# A nanobody against a ribosomal L18e/L15P protein

A phenylalanine in a loop, flanked by helices bearing both charged and nonpolar side chains, marks this site on a ribosomal protein L18e/L15P domain-containing protein from Pentapetalae. All structures and binding outcomes here are computer predictions, not measurements.

Target: MRYVLRVFVSAKHMTAKVVEGNNGREVASASSVEHALRSAFEWGKGCDARAAASVGEVLAMRLKTEAPEVGVGGGVHLNVEKEIKKKSVDNGDKVWTVVNALRKRGIKVFVTDDHS

Starting nanobody: EVKLVESGGGLVQPGGSLRLSCAASGRTSGLIIMGWYRQTPGKQRDLVAGILPSGIAGYGDSVKGRFTISRDNTKNTVYLQMNSLKPEDTAVYYCAAADPRKLSEDGFPYWGQGTQVTVSS

Here is the predicted structure of the unmutated complex.
């Protein structure tokens, strides 16, 4: 089973999801607009790098607790063509910020190239 | 199951400083979001500051540059250093916490009893 990181970025919001590669079933997710994150922080200037780092941190915590086969085990895959190259430079940088936050928390993140 | 105990409130003159503490106890492992809110009579609780286990912090616009939030994960304790205090900062200050590993529709399910901060001459 391959698990895939998907990151959805807008001007004001960000959601990162881990899904099963074969069927798209969501394994865990985190969003900059969740009540705990919105209530604790003012993201009113849009979805910045701090918001992206926070989303990655929360996703990592959820992976380790709710999906240990991913979060402690085999990790997640990032498709660069889909998640980076199809986004603006600024939004691609936010995806890398999520990846870095996951890695800081011990989540294995495997980067795949265009032909994958 | 998480208990929050605030301390450090009091009376201070304008321009003065106070440091608030909030100790979390119960079944936490130091992996919780914590924050400070304040409330004046007749108004909703306003965000003052929040902090993630990693140390990523956010501030309400009215306190940026004057207040600093920090945490000691080994003690499950969060601090709020309040400098350059103004009469407008007078309020009851509440510590709040949430476990980001658990879904919650209420935002922060855990709250302290509050500590009074009064800034006046």
């Amino acid at each position: 089973m391959r698990y895939v990181l998907r990151v959805f970025v807008s001007a004001k919001h960000m959601t990162a999801k881990v899904v099963e590669g074969n069927n798209g079933r969501e394994v865990a997710s985190a969003s900059s607009v969740e009540h705990a994150l919105r209530s604790a922080f003012e993201w009113g200037k849009g979805c910045d790098a701090r918001a992206a780092a926070s989303v990655g941190e929360v996703l990592a915590m959820r992976l380790k607790t709710e999906a240990p086969e991913v979060g402690v085990g085999g990790g997640v895959h990032l498709n660069v063509e889909k998640e980076i190259k199809k986004k603006s430079v600024d939004n691609g940088d936010k995806v890398w910020t999520v990846v870095n936050a996951l890695r800081k928390r011990g989540i294995k993140v495997f980067v795949t190239d265009d032909h994958s | 199951e998480v208990k929050l105990v605030e301390s450090g409130g009091g009376l201070v003159q304008p321009g003065g400083s106070l440091r608030l503490s909030c100790a979390a106890s119960g079944r936490t492992s130091g992996l919780i979001i914590m924050g400070w809110y304040r409330q004046t009579p007749g108004k909703q609780r306003d965000l003052v500051a929040g902090i993630l286990p990693s140390g990523i912090a956010g501030y309400g616009d009215s306190v940026k540059g004057r207040f600093t939030i920090s945490r000691d994960n080994t003690k499950n304790t969060v601090y709020l250093q309040m400098n350059s205090l103004k009469p407008e900062d007078t309020a009851v200050y509440y510590c709040a916490a949430a476990d980001p590993r658990k879904l919650s529709e209420d935002g922060f399910p855990y709250w302290g009893q509050g500590t009074q901060v009064t800034v006046s001459s």

Numbering runs sequentially along each chain, not by an antibody scheme. Substituted residues belong to the binder, and the residues they touch belong to the target. Each candidate builds on the running best, initially the starting nanobody.

## CDR2 and CDR3 across the site

Binder I56 packs against target R50 and A53, and R101 against M61 and T65. Is I56S/R101Y predicted to be a poorer binder than the running best?

Result: Yes, far poorer, with no reliable pose. Losing isoleucine's nonpolar bulk may matter, but either substitution could be responsible.

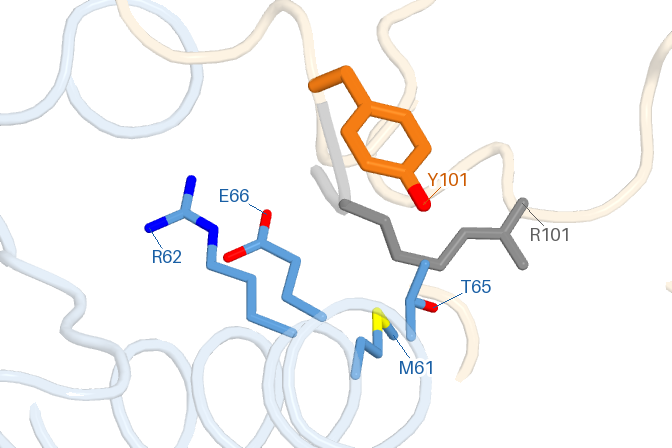
R101Y, overlaid on the earlier pose, beside target M61, R62, T65 and E66 (old side chain gray, new orange, target blue). The close-ups each come from a single predicted structure, whose polar contacts are dashed; some don't hold up in repeat predictions, and the text doesn't count them.

Binder G50 grazes target A40 and F41, the loop phenylalanine, while E105 grazes H35. Is G50V/E105T predicted to bind more strongly?

Result: Yes, and it becomes the running best. V50 packs against A40, plausibly filling space that glycine leaves empty. T105 makes no lasting contact, and binder D61 no longer lies near the like-charged target E42, which may also help.

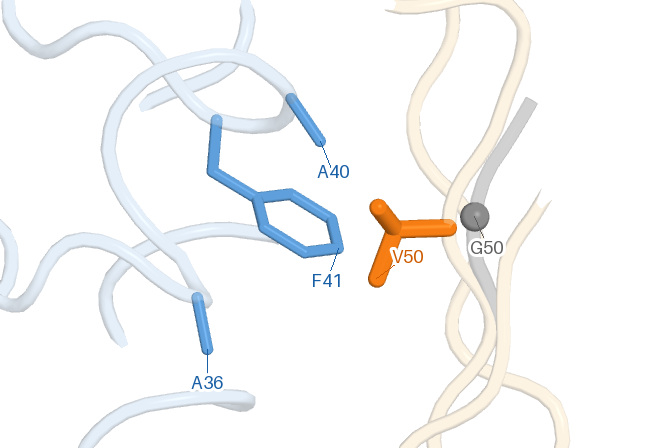
G50V beside target A36, A40 and F41.

Binder I33 skims target A36, L37 and V58, I56 rests on F41 and A53, the A57 backbone hydrogen-bonds to R50, and D106 brushes H35. Does I33M/I56V/A57Q/D106N improve predicted binding?

Result: No, it falls sharply. M33 packs against A36, L37, A40 and F41, Q57 keeps the backbone bond, and N106 bonds to H35. However, V56 loses A53 and binder L52 loses target E57, possibly outweighing those gains.

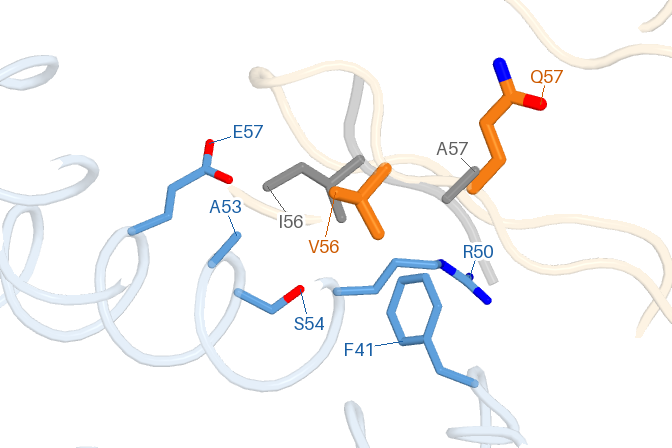
I56V/A57Q beside target F41, R50 and A53.

## CDR3 and the helix around target M61

Binder G58 lightly touches target A40, F41 and R50. P100 rests on V58 and M61, its backbone bonded to R62. Is G58N/P100I predicted to be a poorer binder?

Result: No, about equivalent, so the running best stands. N58 bonds to the A40 backbone and packs against F41, while I100 keeps the backbone bond and covers M61, R62 and T65. Lost packing, including binder I56 on target F41, may offset this.

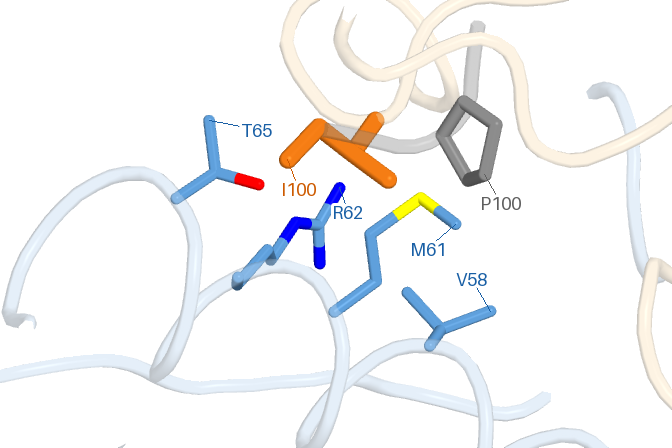
P100I beside target V58, M61, R62 and T65.

Binder I56 sits against target F41 and A53, P100 against V58 and M61, and F108 against A36. Is I56D/P100V/F108H expected to be a stronger binder?

Result: No, far weaker, without a dependable pose. Making two hydrophobic contact residues polar is a likely cost.

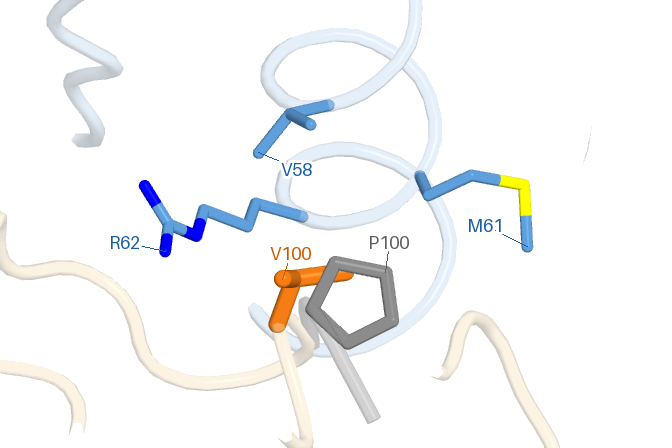
P100V beside target V58, M61 and R62.

Binder G58 skims target A40, F41 and R50, P100 contacts V58, M61 and R62, and D106 and G107 brush H35. Does G58W/P100W/D106H/G107T improve predicted binding?

Result: No, it drops steeply, and the binder's placement becomes uncertain. Two tryptophans may be too bulky here.

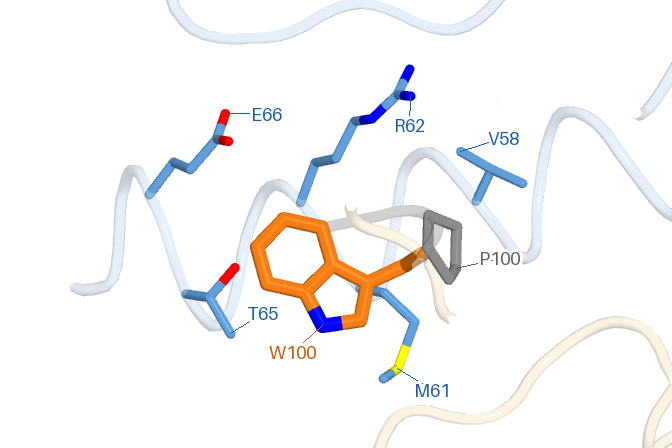
P100W beside target V58, M61, R62 and T65.

## CDR2 and the surface around target E57

Binder L52 packs against target F41, S54 and E57, and the binder's own S54 hydrogen-bonds to E57 through backbone and side chain. Is L52D/S54I predicted to be a poorer binder?

Result: Yes, far poorer, with no settled pose. Aspartate probably repels E57, and isoleucine lacks serine's bonding hydroxyl.

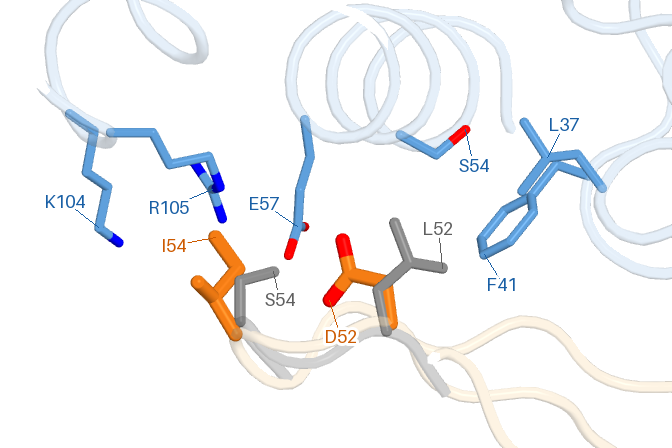
L52D/S54I, overlaid on the earlier pose, beside target F41, S54 and E57.

Binder P53 rests on target M61, and F108 on A36. Is P53Q/F108N predicted to be a stronger binder?

Result: No, much weaker, and no convincing complex forms. Both nonpolar side chains become amides, and losing proline may also loosen CDR2.

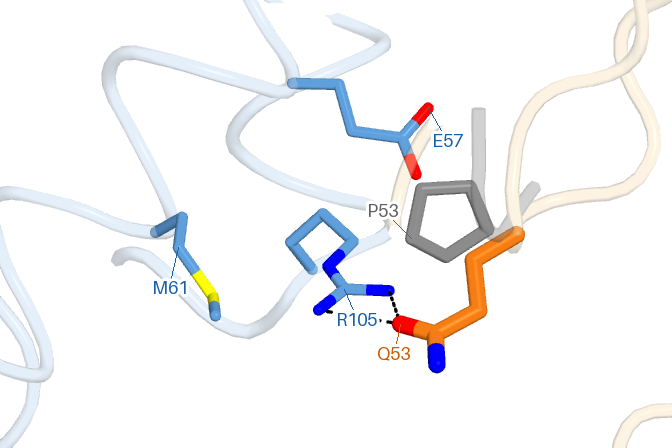
P53Q beside target E57, M61 and R105.

Binder L52 lies against target F41, S54 and E57, and R101 against M61 and T65. Does L52Y/R101Y improve modelled binding?

Result: No, it is far worse, with no trustworthy pose. A rigid ring may not fit leucine's space, although R101Y also appears in an earlier large loss.

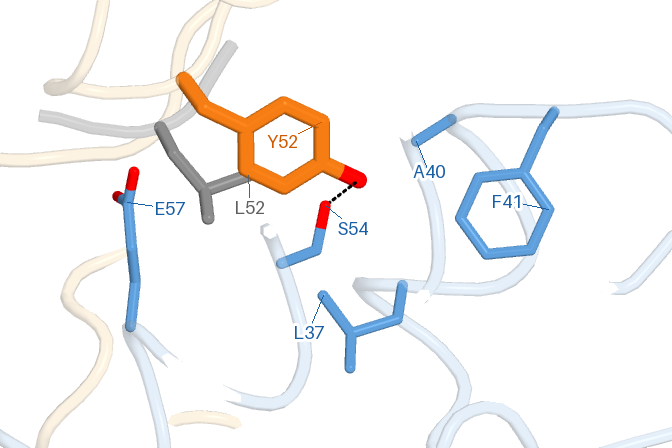
L52Y beside target F41, S54 and E57.

Binder S54 hydrogen-bonds to target E57, and G107 grazes H35. Is S54D/G107L expected to be a poorer binder?

Result: Yes, much poorer, and its pose is unreliable. Replacing a hydrogen-bond donor with a negative charge beside glutamate is the likeliest cause.

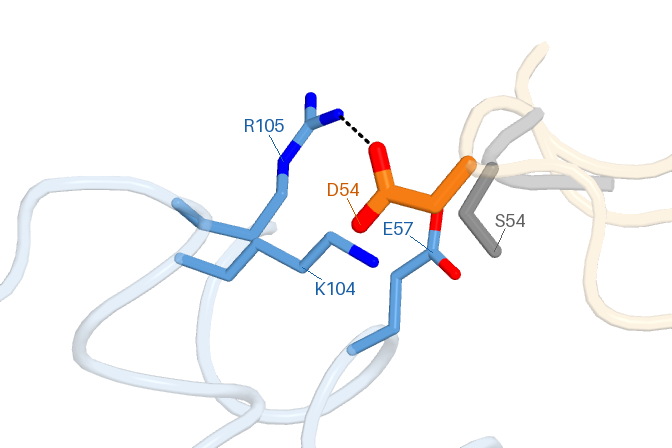
S54D beside target E57, K104 and R105.

Binder L52 packs against target F41, S54 and E57. Lighter contacts join I33 to A36, L37 and V58, G58 to A40, F41 and R50, and L103 to E34 and R62. Is I33L/L52Y/G58V/L103R predicted to bind more strongly?

Result: No, far more weakly, with no clear placement. L52Y recurs in a large loss, which suggests crowding without proving it.

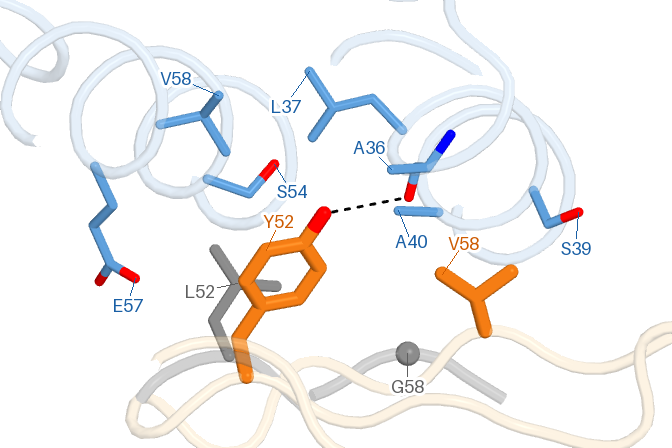
L52Y/G58V beside target L37, A40, S54 and E57.

Binder L52 contacts target F41, S54 and E57, P53 and R101 share M61, R101 also meets T65, and G107 skims H35. Does L52E/P53Y/R101N/G107T improve computed binding?

Result: No, it falls greatly, leaving no dependable pose. An acid near E57 is one plausible cause among several.

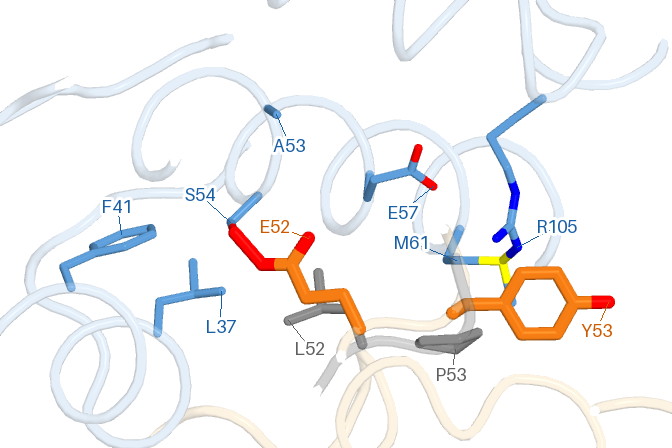
L52E/P53Y beside target F41, E57 and M61.

## The patches around target R50 and H35

Binder L52 and I56 share target F41 and also touch the neighbouring helix, A57 bonds to R50, and T105 has no stable partner. Is L52G/I56D/A57T/T105G predicted to be a poorer binder?

Result: Yes, far poorer, without a credible pose. Stripping the hydrophobic cover from F41 probably contributes.

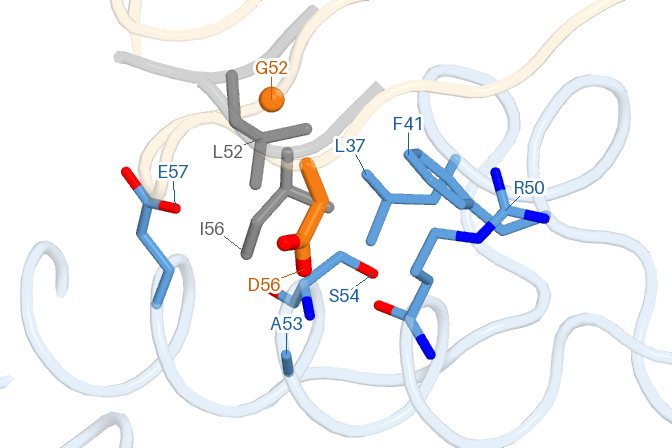
L52G/I56D, overlaid on the earlier pose, beside target F41, R50, A53 and E57.

The backbone of binder A57 bonds to target R50, and G107 brushes H35. Is A57Y/G107Y predicted to be a stronger binder?

Result: No, weaker. Both contacts persist, but neither ring adds any. Binder D61 again approaches target E42, so repulsion may play a part.

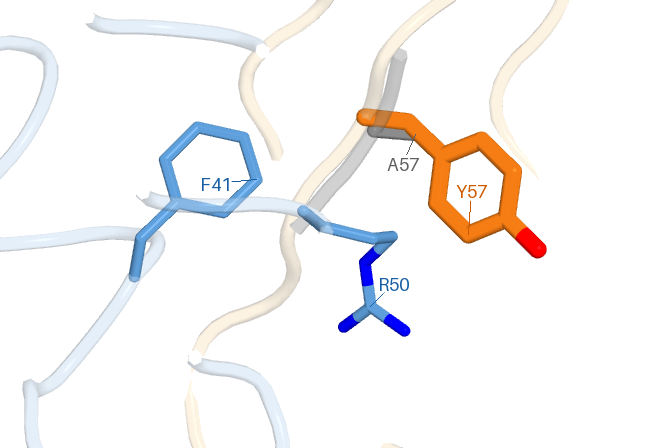
A57Y beside target F41 and R50.

Binder L52 meets target F41, S54 and E57, G58 grazes A40, F41 and R50, P100 contacts V58, M61 and R62, and K102 has no lasting partner. Does L52M/G58N/P100I/K102R improve predicted binding?

Result: Yes, and this becomes the running best. M52 keeps leucine's partners, N58 packs against F41 and bonds to R50 and the A40 backbone, and I100 covers M61, R62 and T65. Since G58N/P100I alone is neutral, the gain appears to need L52M or K102R. Flexible methionine seems likelier, as R102 makes no steady contact.

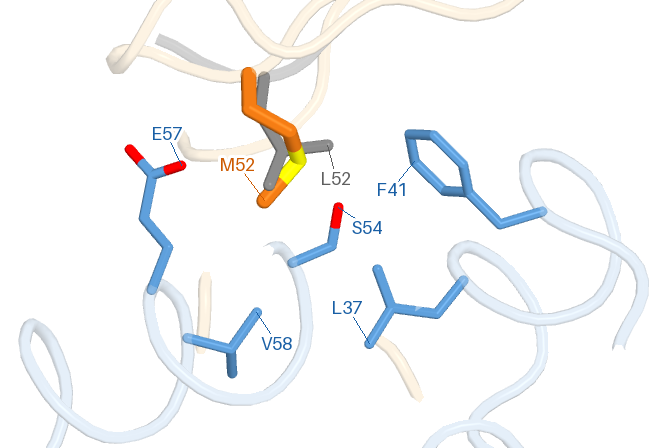
L52M beside target F41, S54 and E57.

Binder I56 now packs against target F41, R50 and A53, R101 forms a salt bridge with E66, and G107 skims H35. Is I56Y/R101Y/G107N expected to be a poorer binder?

Result: Yes, poorer. Y56 loses F41 and Y101 loses the salt bridge, either of which could explain the decline. N107 only brushes H35, A36 and S39.

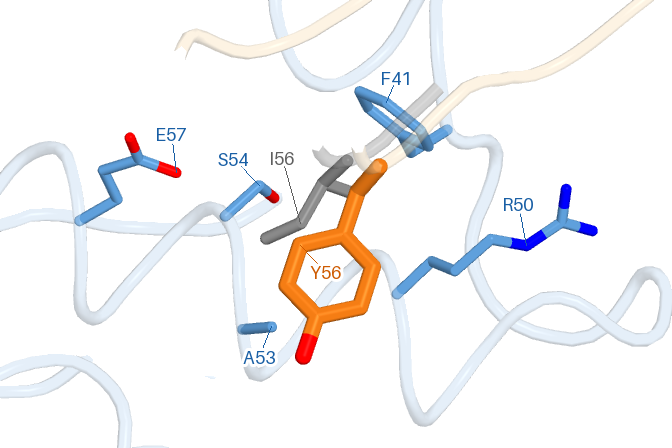
I56Y beside target F41, R50 and A53.

Binder G30 grazes target M61, A57 bonds to R50, and S104 lightly touches E34 and H35. Is G30L/A57I/S104G predicted to be a stronger binder?

Result: Yes, stronger, and all three carry forward. L30 skims M61 and T65, while I57 and G104 keep the old contacts. These small changes do not explain the gain.

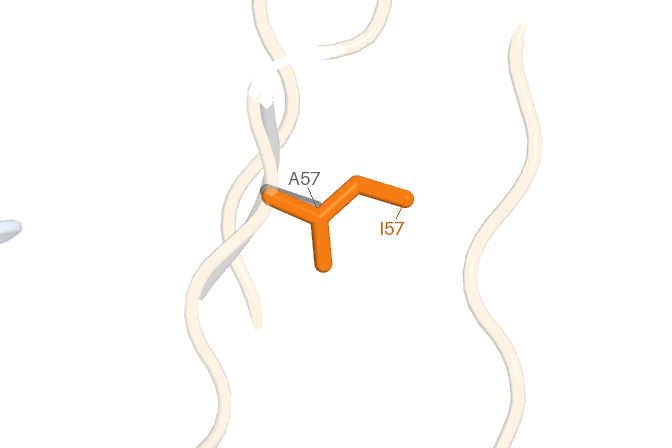
A57I, with no target residue near enough to draw.

Binder N58 bonds to target A40 and R50 and rests on F41. L103 packs against E34 and V58 and pairs backbones with H35 and A36, and T105 brushes H35. Does N58G/L103T/T105D improve predicted binding?

Result: No, it declines. G58 merely grazes R50, and D105 still brushes H35. T103 keeps the backbone pairing and gains bonds to E34 and R62, but leaves V58. The losses at binder positions 58 and 103 probably outweigh the new bonds.

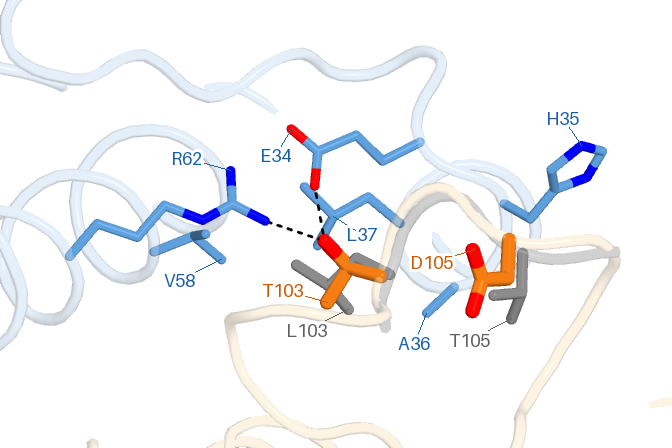
L103T/T105D beside target E34, H35, A36, V58 and R62.

## The whole interface

The overall best design carries G30L/G50V/L52M/A57I/G58N/P100I/K102R/S104G/E105T. Its complex is modelled with confidence, and it is predicted to bind far better than the start.

Final sequence: EVKLVESGGGLVQPGGSLRLSCAASGRTSLLIIMGWYRQTPGKQRDLVAVIMPSGIINYGDSVKGRFTISRDNTKNTVYLQMNSLKPEDTAVYYCAAADIRRLGTDGFPYWGQGTQVTVSS

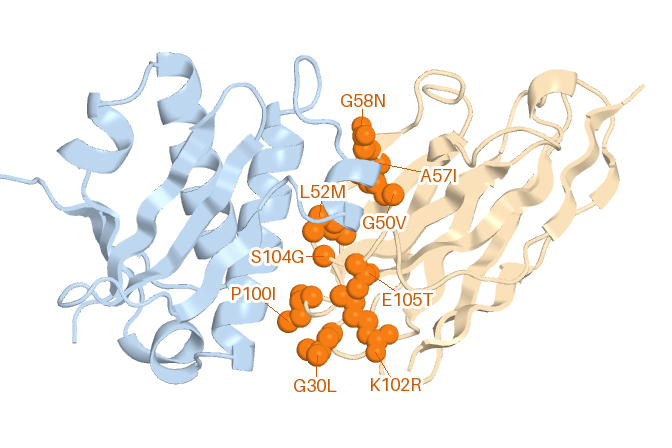
The final complex, with the target pale blue, the binder pale orange and substituted side chains as orange spheres.

The predictions favor nonaromatic, hydrophobic side chains around target F41, supplied by binder V50, M52 and I56. Hydrogen bonds border this patch: binder S54 offers its hydroxyl to target E57 and R105, N58 reaches A40 and R50, and the backbone at position 57 also holds R50.

Along the helices they favor aliphatic packing, with binder I32 and I100 against target M61 and L103 against E34 and V58. Backbone bonds from I100 and L103 secure CDR3, and binder F108 covers target A36.

They disfavor candidates with acids at binder positions 52, 54 or 56, tyrosine at 52 or 101, a replaced P53, or a polar residue at 108. Those substitutions all come in combinations, so each warning is an inference. Extra contacts alone do not ensure better predicted binding, especially when existing CDR2 packing is lost.